# Reading a Binder Surface: A Minibinder Against a PilZ Domain-Containing Protein

The surface covered here is a mixed patch of strands and loops. Positively charged arginines and a lysine sit close to greasy leucine and valine side chains, with one aspartate and several small polar residues among them. It belongs to a PilZ domain-containing protein from Alphaproteobacteria; PilZ domains are best known for binding the bacterial messenger cyclic di-GMP. The binder is a 75-residue minibinder. All structures and outcomes below are computed by a prediction model, and no experiment has confirmed them.

Target sequence: MSEDERSAQRHRTLKSGKIVFNDGRSTFDCVIRNLSDTGAKLTVTSAFGVPHRFVLAMTDGRRLDCELAWHSETEIGVRFI

Starting binder sequence: SMKAIVKYKGEELTVEDPAIVQAFVNLAEKGDFSLLSDRDKLFVTTAMADVGYTGDPNKVKFSFKDGNLIVEIID

Predicted starting complex, target first:
């Protein structure tokens, strides 16, 4: 297997989701990009107010516990815990 | 189920996520990006940026092919 095949396990995907926190009382809509077994990139309208830990709720029913790894104004890198 | 195929300058993204597909359906039906919900606006602009387009989201032509929505960015 080449190095390119190892990086191909990170699927280029565009899926909808919600960032869920405050005991489920607060959500931000997001687009989930670069989803892997260990993390993802999320696109949001604004990263302002996103907590260090939250639940990523996907429309396929998956709910993933996340830790904020980095962010910009509109993008968030997450690590799954 | 219906997919959205987003095209710009030789780049192409196939969107299978139903909520993102619906955002493009809503754009086609309303005819004006400014009429979209904030969620649909995020979904449309993110998909367009994925194929390299960050301009006016109204610069699109819609058609159907093989049961899928074709979204051609024409700017």

On the target, the patch includes Arg12, Leu14, Lys15, Ser16, Asp29, Val31, Arg33 and Thr43. The binder meets it mainly with helix 2, helped by strand 2, helix 1 and a loop. Each mutant is compared with the baseline, the best design so far, which at first is the starting binder.

## 1. Leucine 13 to phenylalanine, aspartate 17 to isoleucine

In the baseline, Leu13 on strand 2 rests against the target's Leu14. Asp17, in a loop, lies against Lys15 and Ser16 and hydrogen-bonds to both the backbone and side chain of Ser16. What happens when both become larger and greasy?

Prediction: the mutant ranks far worse, and the baseline stays. The model offers no reliable placement for either new side chain. Isoleucine probably fails to replace aspartate's charge and hydrogen bonds, though the phenylalanine may also contribute.

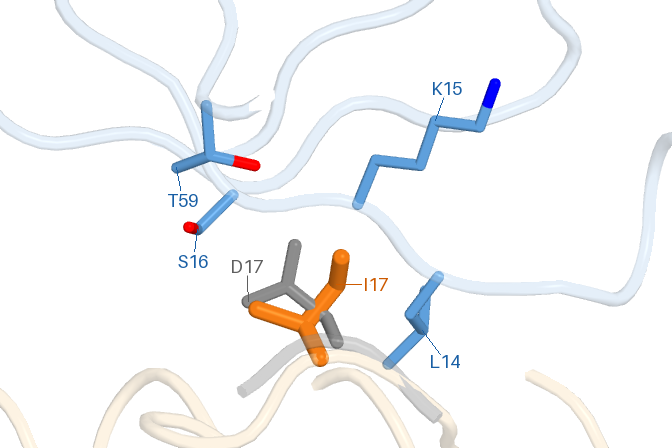
Aspartate 17 to isoleucine, with the old side chain gray, the new one orange, and target residues Leu14, Lys15, Ser16 and Thr59 blue. Dashes in these pictures mark polar contacts in a single prediction; only those that persist from model to model count as bonds in the text.

## 2. Phenylalanine 43 to tyrosine

Phe43, on helix 2, nestles against the target's Ser16 and Val31. Does adding a hydroxyl to this aromatic ring matter?

Prediction: essentially no change, so the baseline stays. Tyr43 keeps both contacts, probably because it is still a large aromatic residue.

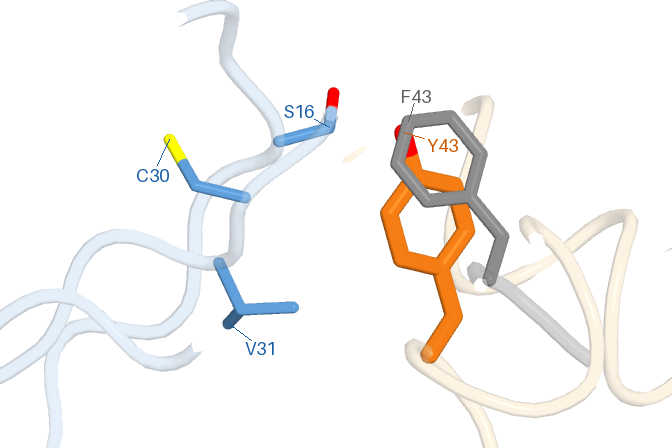
Phenylalanine 43 to tyrosine, near target residues Ser16, Cys30 and Val31.

## 3. Alanine 49 to aspartate

Ala49, on helix 2, has no steady contact with the target. What could a negative charge do here?

Prediction: the mutant comes out ahead and becomes the new baseline. Asp49 forms a salt bridge with the target's Arg33, and the binder's Thr46 now touches that arginine too. The likely reason is simple charge pairing, at a position that was contributing little.

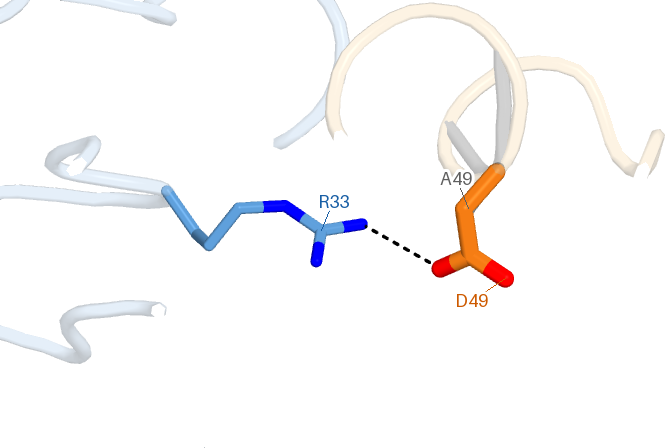
Alanine 49 to aspartate, near target residue Arg33.

## 4. Threonine 14 to isoleucine, aspartate 50 to glutamate, threonine 54 to asparagine

Thr14 on strand 2 and Thr54 in a loop make no steady target contact. Asp50, on helix 2, lies against the target's Leu14 and forms a salt bridge with Arg33. Can the longer glutamate do the same job?

Prediction: the mutant ranks about level, and the baseline stays. Glu50 keeps both contacts, while positions 14 and 54 still touch nothing steadily. Glutamate carries the same charge as aspartate, which may be why it is tolerated, although three mutations are being judged together.

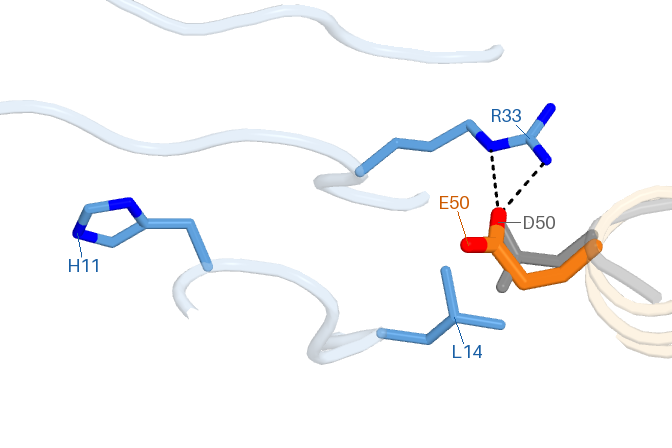
Aspartate 50 to glutamate, near target residues His11, Leu14 and Arg33.

## 5. Aspartate 50 to leucine

The same Asp50, beside Leu14 and paired with Arg33, now loses its charge altogether. Is contact with greasy Leu14 enough to compensate?

Prediction: a large loss, leaving the baseline in place. Leu50 still lies against Leu14 and Arg33, and its backbone hydrogen-bonds to Arg12. What it lacks is the salt bridge, so the missing negative charge is the likely cause.

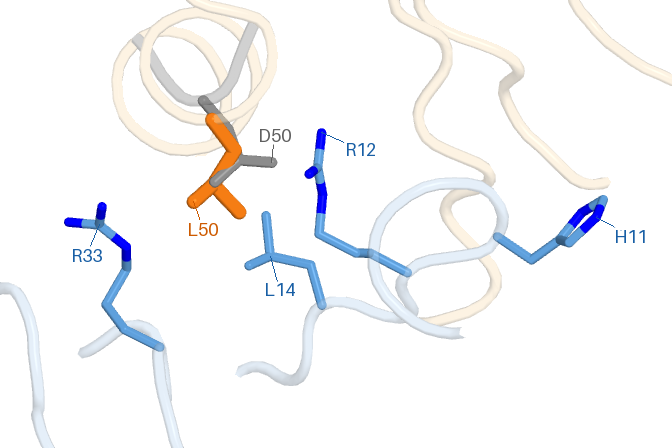
Aspartate 50 to leucine, near target residues His11, Arg12, Leu14 and Arg33.

## 6. Aspartate 38 to serine, threonine 54 to asparagine, glutamate 72 to arginine

Asp38 on helix 2, Thr54 in a loop and Glu72 on strand 4 have no steady contact with the target. Can changes away from the interface still matter?

Prediction: this mutant is predicted to strengthen binding, and all three mutations join the baseline. None of the new residues gains a steady contact, so the interface does not explain the result. Nor can the gain be assigned to any one of them.

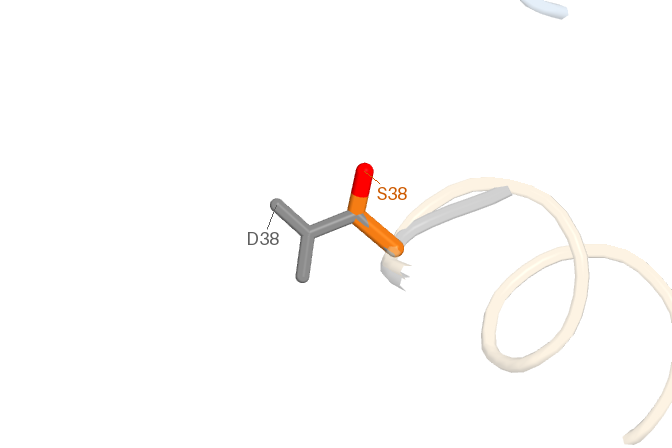
Aspartate 38 to serine, with no target residue close enough to be drawn.

## 7. Arginine 39 to lysine, threonine 46 to glutamine

Both residues are on helix 2. Arg39 lies against the target's Asp29, and Thr46 against Val31, Arg33 and Thr43. Lysine keeps the positive charge, while glutamine is longer than threonine. Is this pair a mild change?

Prediction: the mutant falls far behind. The baseline is kept. Lys39 still touches Asp29, and Gln46 even gains hydrogen bonds to Arg33, one of them from its own backbone. Leu13 also picks up Arg12, but Leu42 loses Asp29 and Thr43. That lost packing may outweigh the gains, though the two mutations cannot be separated.

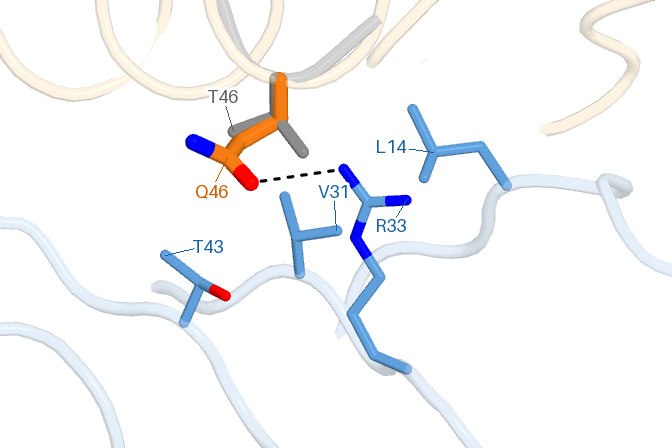
Threonine 46 to glutamine, near target residues Leu14, Val31, Arg33 and Thr43.

## 8. Leucine 42 to histidine, aspartate 50 to tyrosine

Leu42, on helix 2, packs against the target's Asp29, Cys30, Thr43 and Val44. Asp50 now forms salt bridges with both Arg12 and Arg33. What if two rings take their places?

Prediction: binding is predicted to weaken greatly, so the baseline stands. Neither new side chain can be placed with confidence. Losing the charge at 50 is a plausible cause, but the change at 42 may matter as well.

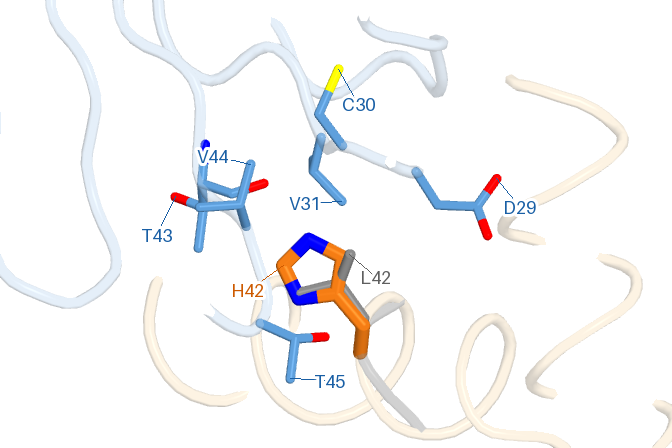
Leucine 42 to histidine, near target residues Asp29, Cys30, Val31, Thr43, Val44 and Thr45.

## 9. Serine 1 to proline, isoleucine 20 to leucine

Ser1, in a loop, has no steady target contact. Ile20, on helix 1, packs against the target's Leu14 and Lys15. Does the exact shape of this greasy residue count?

Prediction: hardly any difference, and the baseline remains. Leu20 touches the same two residues, presumably because it matches isoleucine in size and greasiness.

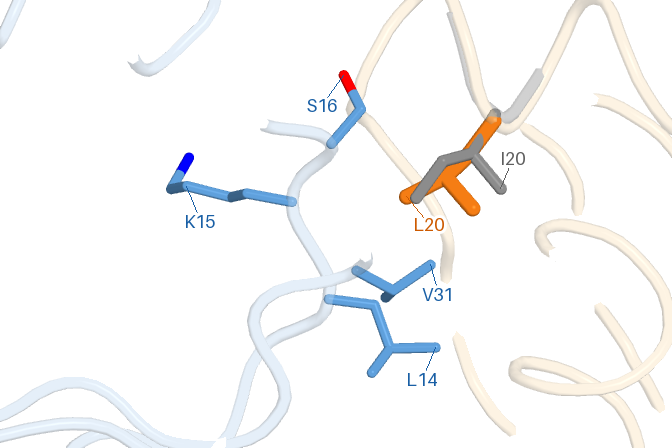
Isoleucine 20 to leucine, near target residues Leu14, Lys15, Ser16 and Val31.

## 10. Aspartate 50 to asparagine

Asp50 bridges to the target's Arg12 and Arg33. Asparagine is nearly the same size and still polar, but neutral. Is polarity enough?

Prediction: a steep loss, and no change of baseline. Asn50 only grazes Arg12, Leu14 and Arg33. With size almost unchanged, the missing charge is the most likely reason.

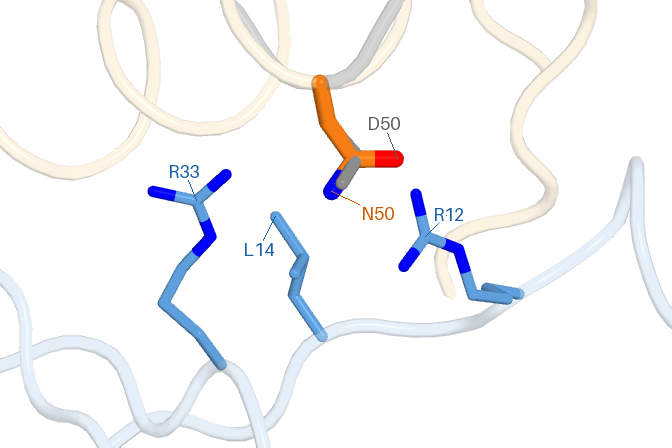
Aspartate 50 to asparagine, near target residues Arg12, Leu14 and Arg33.

## 11. Alanine 19 to glutamate, aspartate 50 to asparagine

The same change at 50, which removes the salt bridges to Arg12 and Arg33, now comes with a new negative charge on helix 1, where Ala19 just brushes the target's Ser16. Can one offset the other?

Prediction: the mutant ranks worse, though by less than asparagine 50 alone, and the baseline holds. Glu19 makes only slight contact with Ser16 and Thr59, while Asn50 rests on Leu14. The binder's Arg39 also sits near the target's Lys18, a like charge. Glu19 may soften the loss, but its faint contacts do not show how.

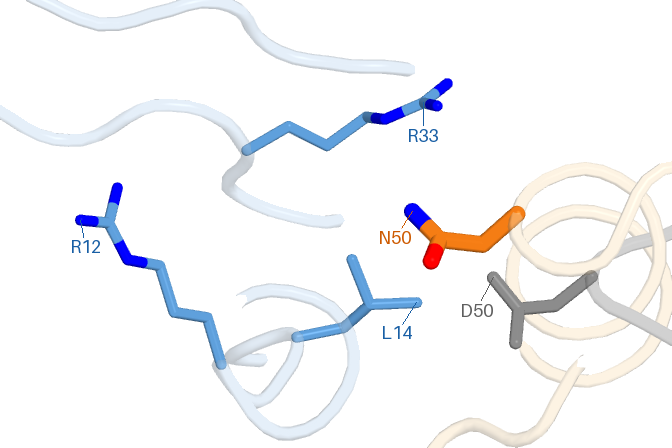
Aspartate 50 to asparagine in the mutant with glutamate 19, near target residues Arg12, Leu14 and Arg33.

## 12. Valine 21 to threonine, alanine 28 to arginine

Both positions are on helix 1, and neither has a steady target contact. What might two more polar residues do there?

Prediction: the mutant comes out ahead, and both mutations enter the baseline. Neither new residue touches the target steadily. Leu13 now also packs against Arg12, but the contacts do not show why the ranking improves or which mutation is responsible.

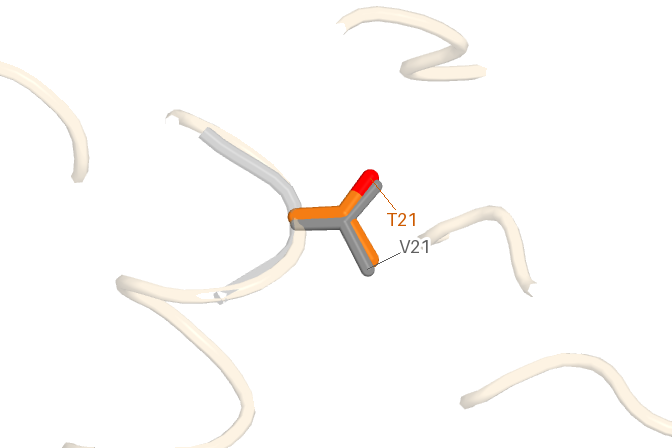
Valine 21 to threonine, with no target residue close enough to be drawn.

## 13. Aspartate 17 to serine, serine 38 to asparagine

Asp17 still holds Lys15 and Ser16, with its hydrogen bonds to Ser16. Ser38, on helix 2, grazes the target's Thr45. Can a small polar serine stand in for aspartate?

Prediction: far behind, so the baseline stays. Ser17 makes only light contact with Leu14, Lys15 and Ser16, Asn38 has no steady contact, and Ile20 lets go of Lys15. Serine's smaller size and lack of charge probably hurt, with some doubt because position 38 changes too.

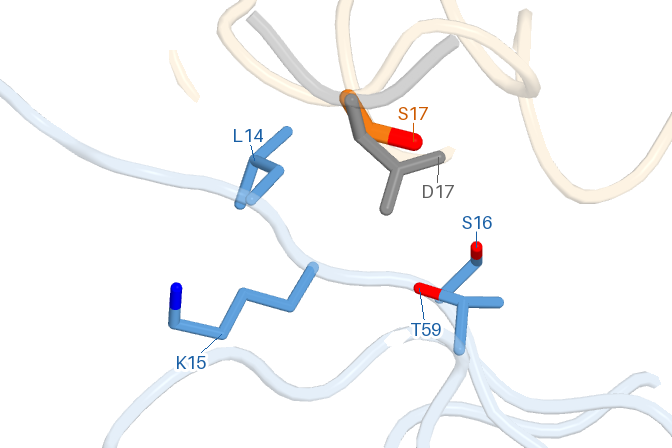
Aspartate 17 to serine, near target residues Leu14, Lys15, Ser16 and Thr59.

## 14. Arginine 39 to tyrosine, leucine 42 to glutamine, threonine 46 to aspartate

Three helix 2 residues change at once. Arg39 touches Asp29; Leu42 covers Asp29, Cys30, Thr43 and Val44; Thr46 meets Val31, Arg33 and Thr43. Does the helix keep its grip?

Prediction: a very large loss, with the baseline retained. None of the three new side chains is placed reliably. Swapping greasy Leu42 for a polar residue may contribute, but no single change can be blamed.

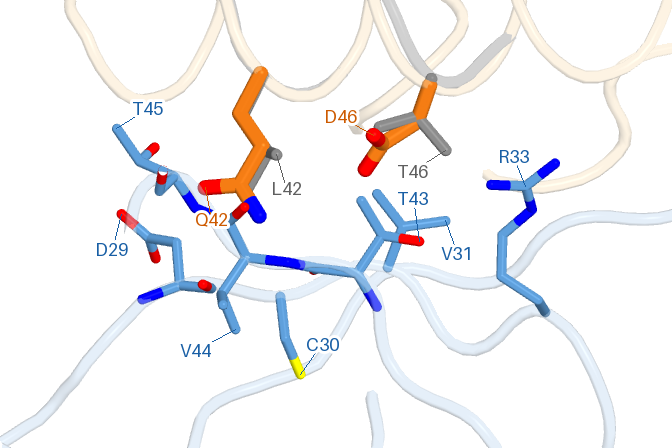
Leucine 42 to glutamine and threonine 46 to aspartate, near target residues Asp29, Cys30, Val31, Arg33, Thr43, Val44 and Thr45.

## 15. Alanine 19 to serine

Ala19 only brushes the target's Ser16. Does a small hydroxyl change anything?

Prediction: the two designs rank about equally, and the baseline stays. Ser19 brushes Ser16 just as lightly. Leu13 loses its contact with Arg12 at no visible cost, which suggests that this contact matters little.

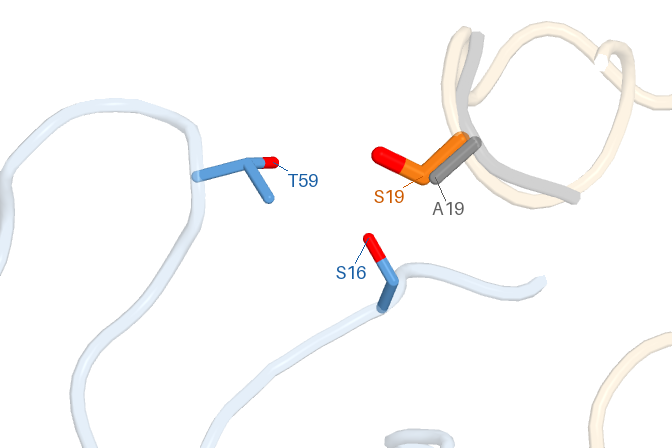
Alanine 19 to serine, near target residues Ser16 and Thr59.

## 16. Leucine 13 to arginine, aspartate 17 to glutamate, alanine 47 to glutamate

Leu13 packs against Arg12 and Leu14, Asp17 holds Lys15 and Ser16, and Ala47 on helix 2 grazes Leu14. Glutamate preserves the charge at 17, so does the loop still work?

Prediction: the mutant ranks far worse, and the baseline is unchanged. Glu17 keeps its hydrogen bonds to Ser16 but loses Lys15, as does Ile20. Arg13 bonds to the backbone of Arg12, Glu47 packs on Leu14, and Leu42 gains Val31. One possible cause is the positive charge of Arg13 beside Arg12, but the three changes are tangled together.

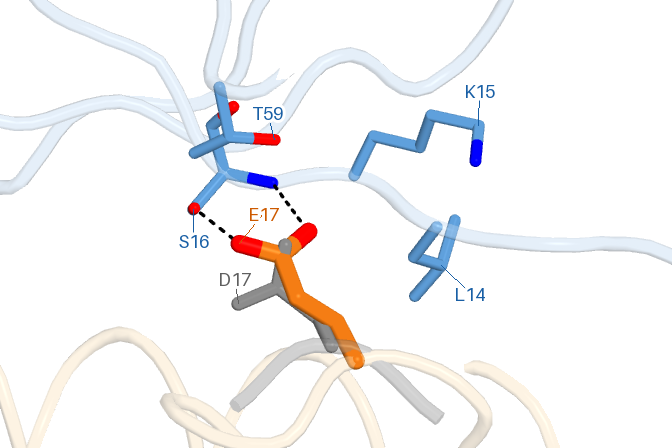
Aspartate 17 to glutamate, near target residues Leu14, Lys15, Ser16 and Thr59.

## 17. Aspartate 17 to asparagine

Here Asp17, with its contacts to Lys15 and Ser16, changes alone. Asparagine has almost the same size but no charge. Is that close enough?

Prediction: a large loss, and the baseline stays. Asn17 still touches Lys15 and keeps a hydrogen bond to the side chain of Ser16, but loses the one to its backbone. Asp49 also lies near the target's Glu75, a like charge. The lost negative charge beside Lys15 probably matters most.

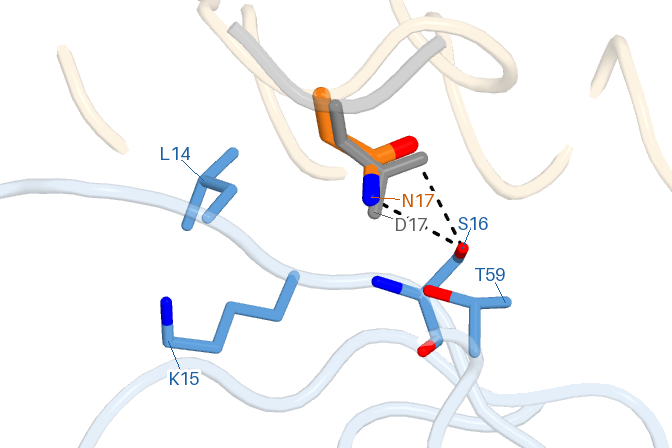
Aspartate 17 to asparagine, near target residues Leu14, Lys15, Ser16 and Thr59.

## The best design and what this target wants

The best design is the baseline set by the mutant with threonine 21 and arginine 28. It also carries serine 38, aspartate 49, asparagine 54 and arginine 72, and is predicted to bind far more strongly than the start.

Final binder sequence: SMKAIVKYKGEELTVEDPAITQAFVNLREKGDFSLLSSRDKLFVTTAMDDVGYNGDPNKVKFSFKDGNLIVRIID

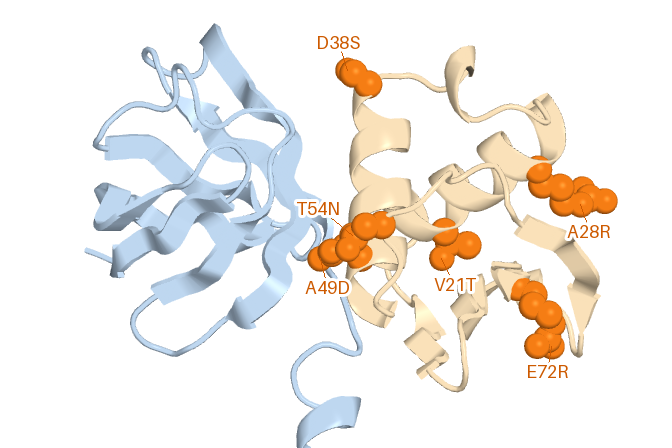
The whole final complex, with the target pale blue, the binder pale orange, and side chains that differ from the start shown as orange spheres.

The predictions favor negative charge facing the target's arginines. Position 50 wants an acid: neutral asparagine and leucine each cost a great deal alone, while glutamate passes within a group of three. Aspartate 49 adds a second partner for Arg33.

Position 17 favors aspartate itself. Asparagine fails alone, and isoleucine, serine and glutamate all fall in combinations, so even the glutamate result carries some doubt.

Between these charges, the target's greasy patches suit matching side chains: a large aromatic at 43, and isoleucine or leucine at 20. Leucine 42 has the broadest packing, and keeping it looks prudent, as do leucine 13, arginine 39 and threonine 46. These four were changed only in groups, so their separate worth is unproven.

Avoid, above all, neutralizing the acids at 17 and 50. Changes away from the interface can also help, as two groups here suggest, but the contacts do not explain how.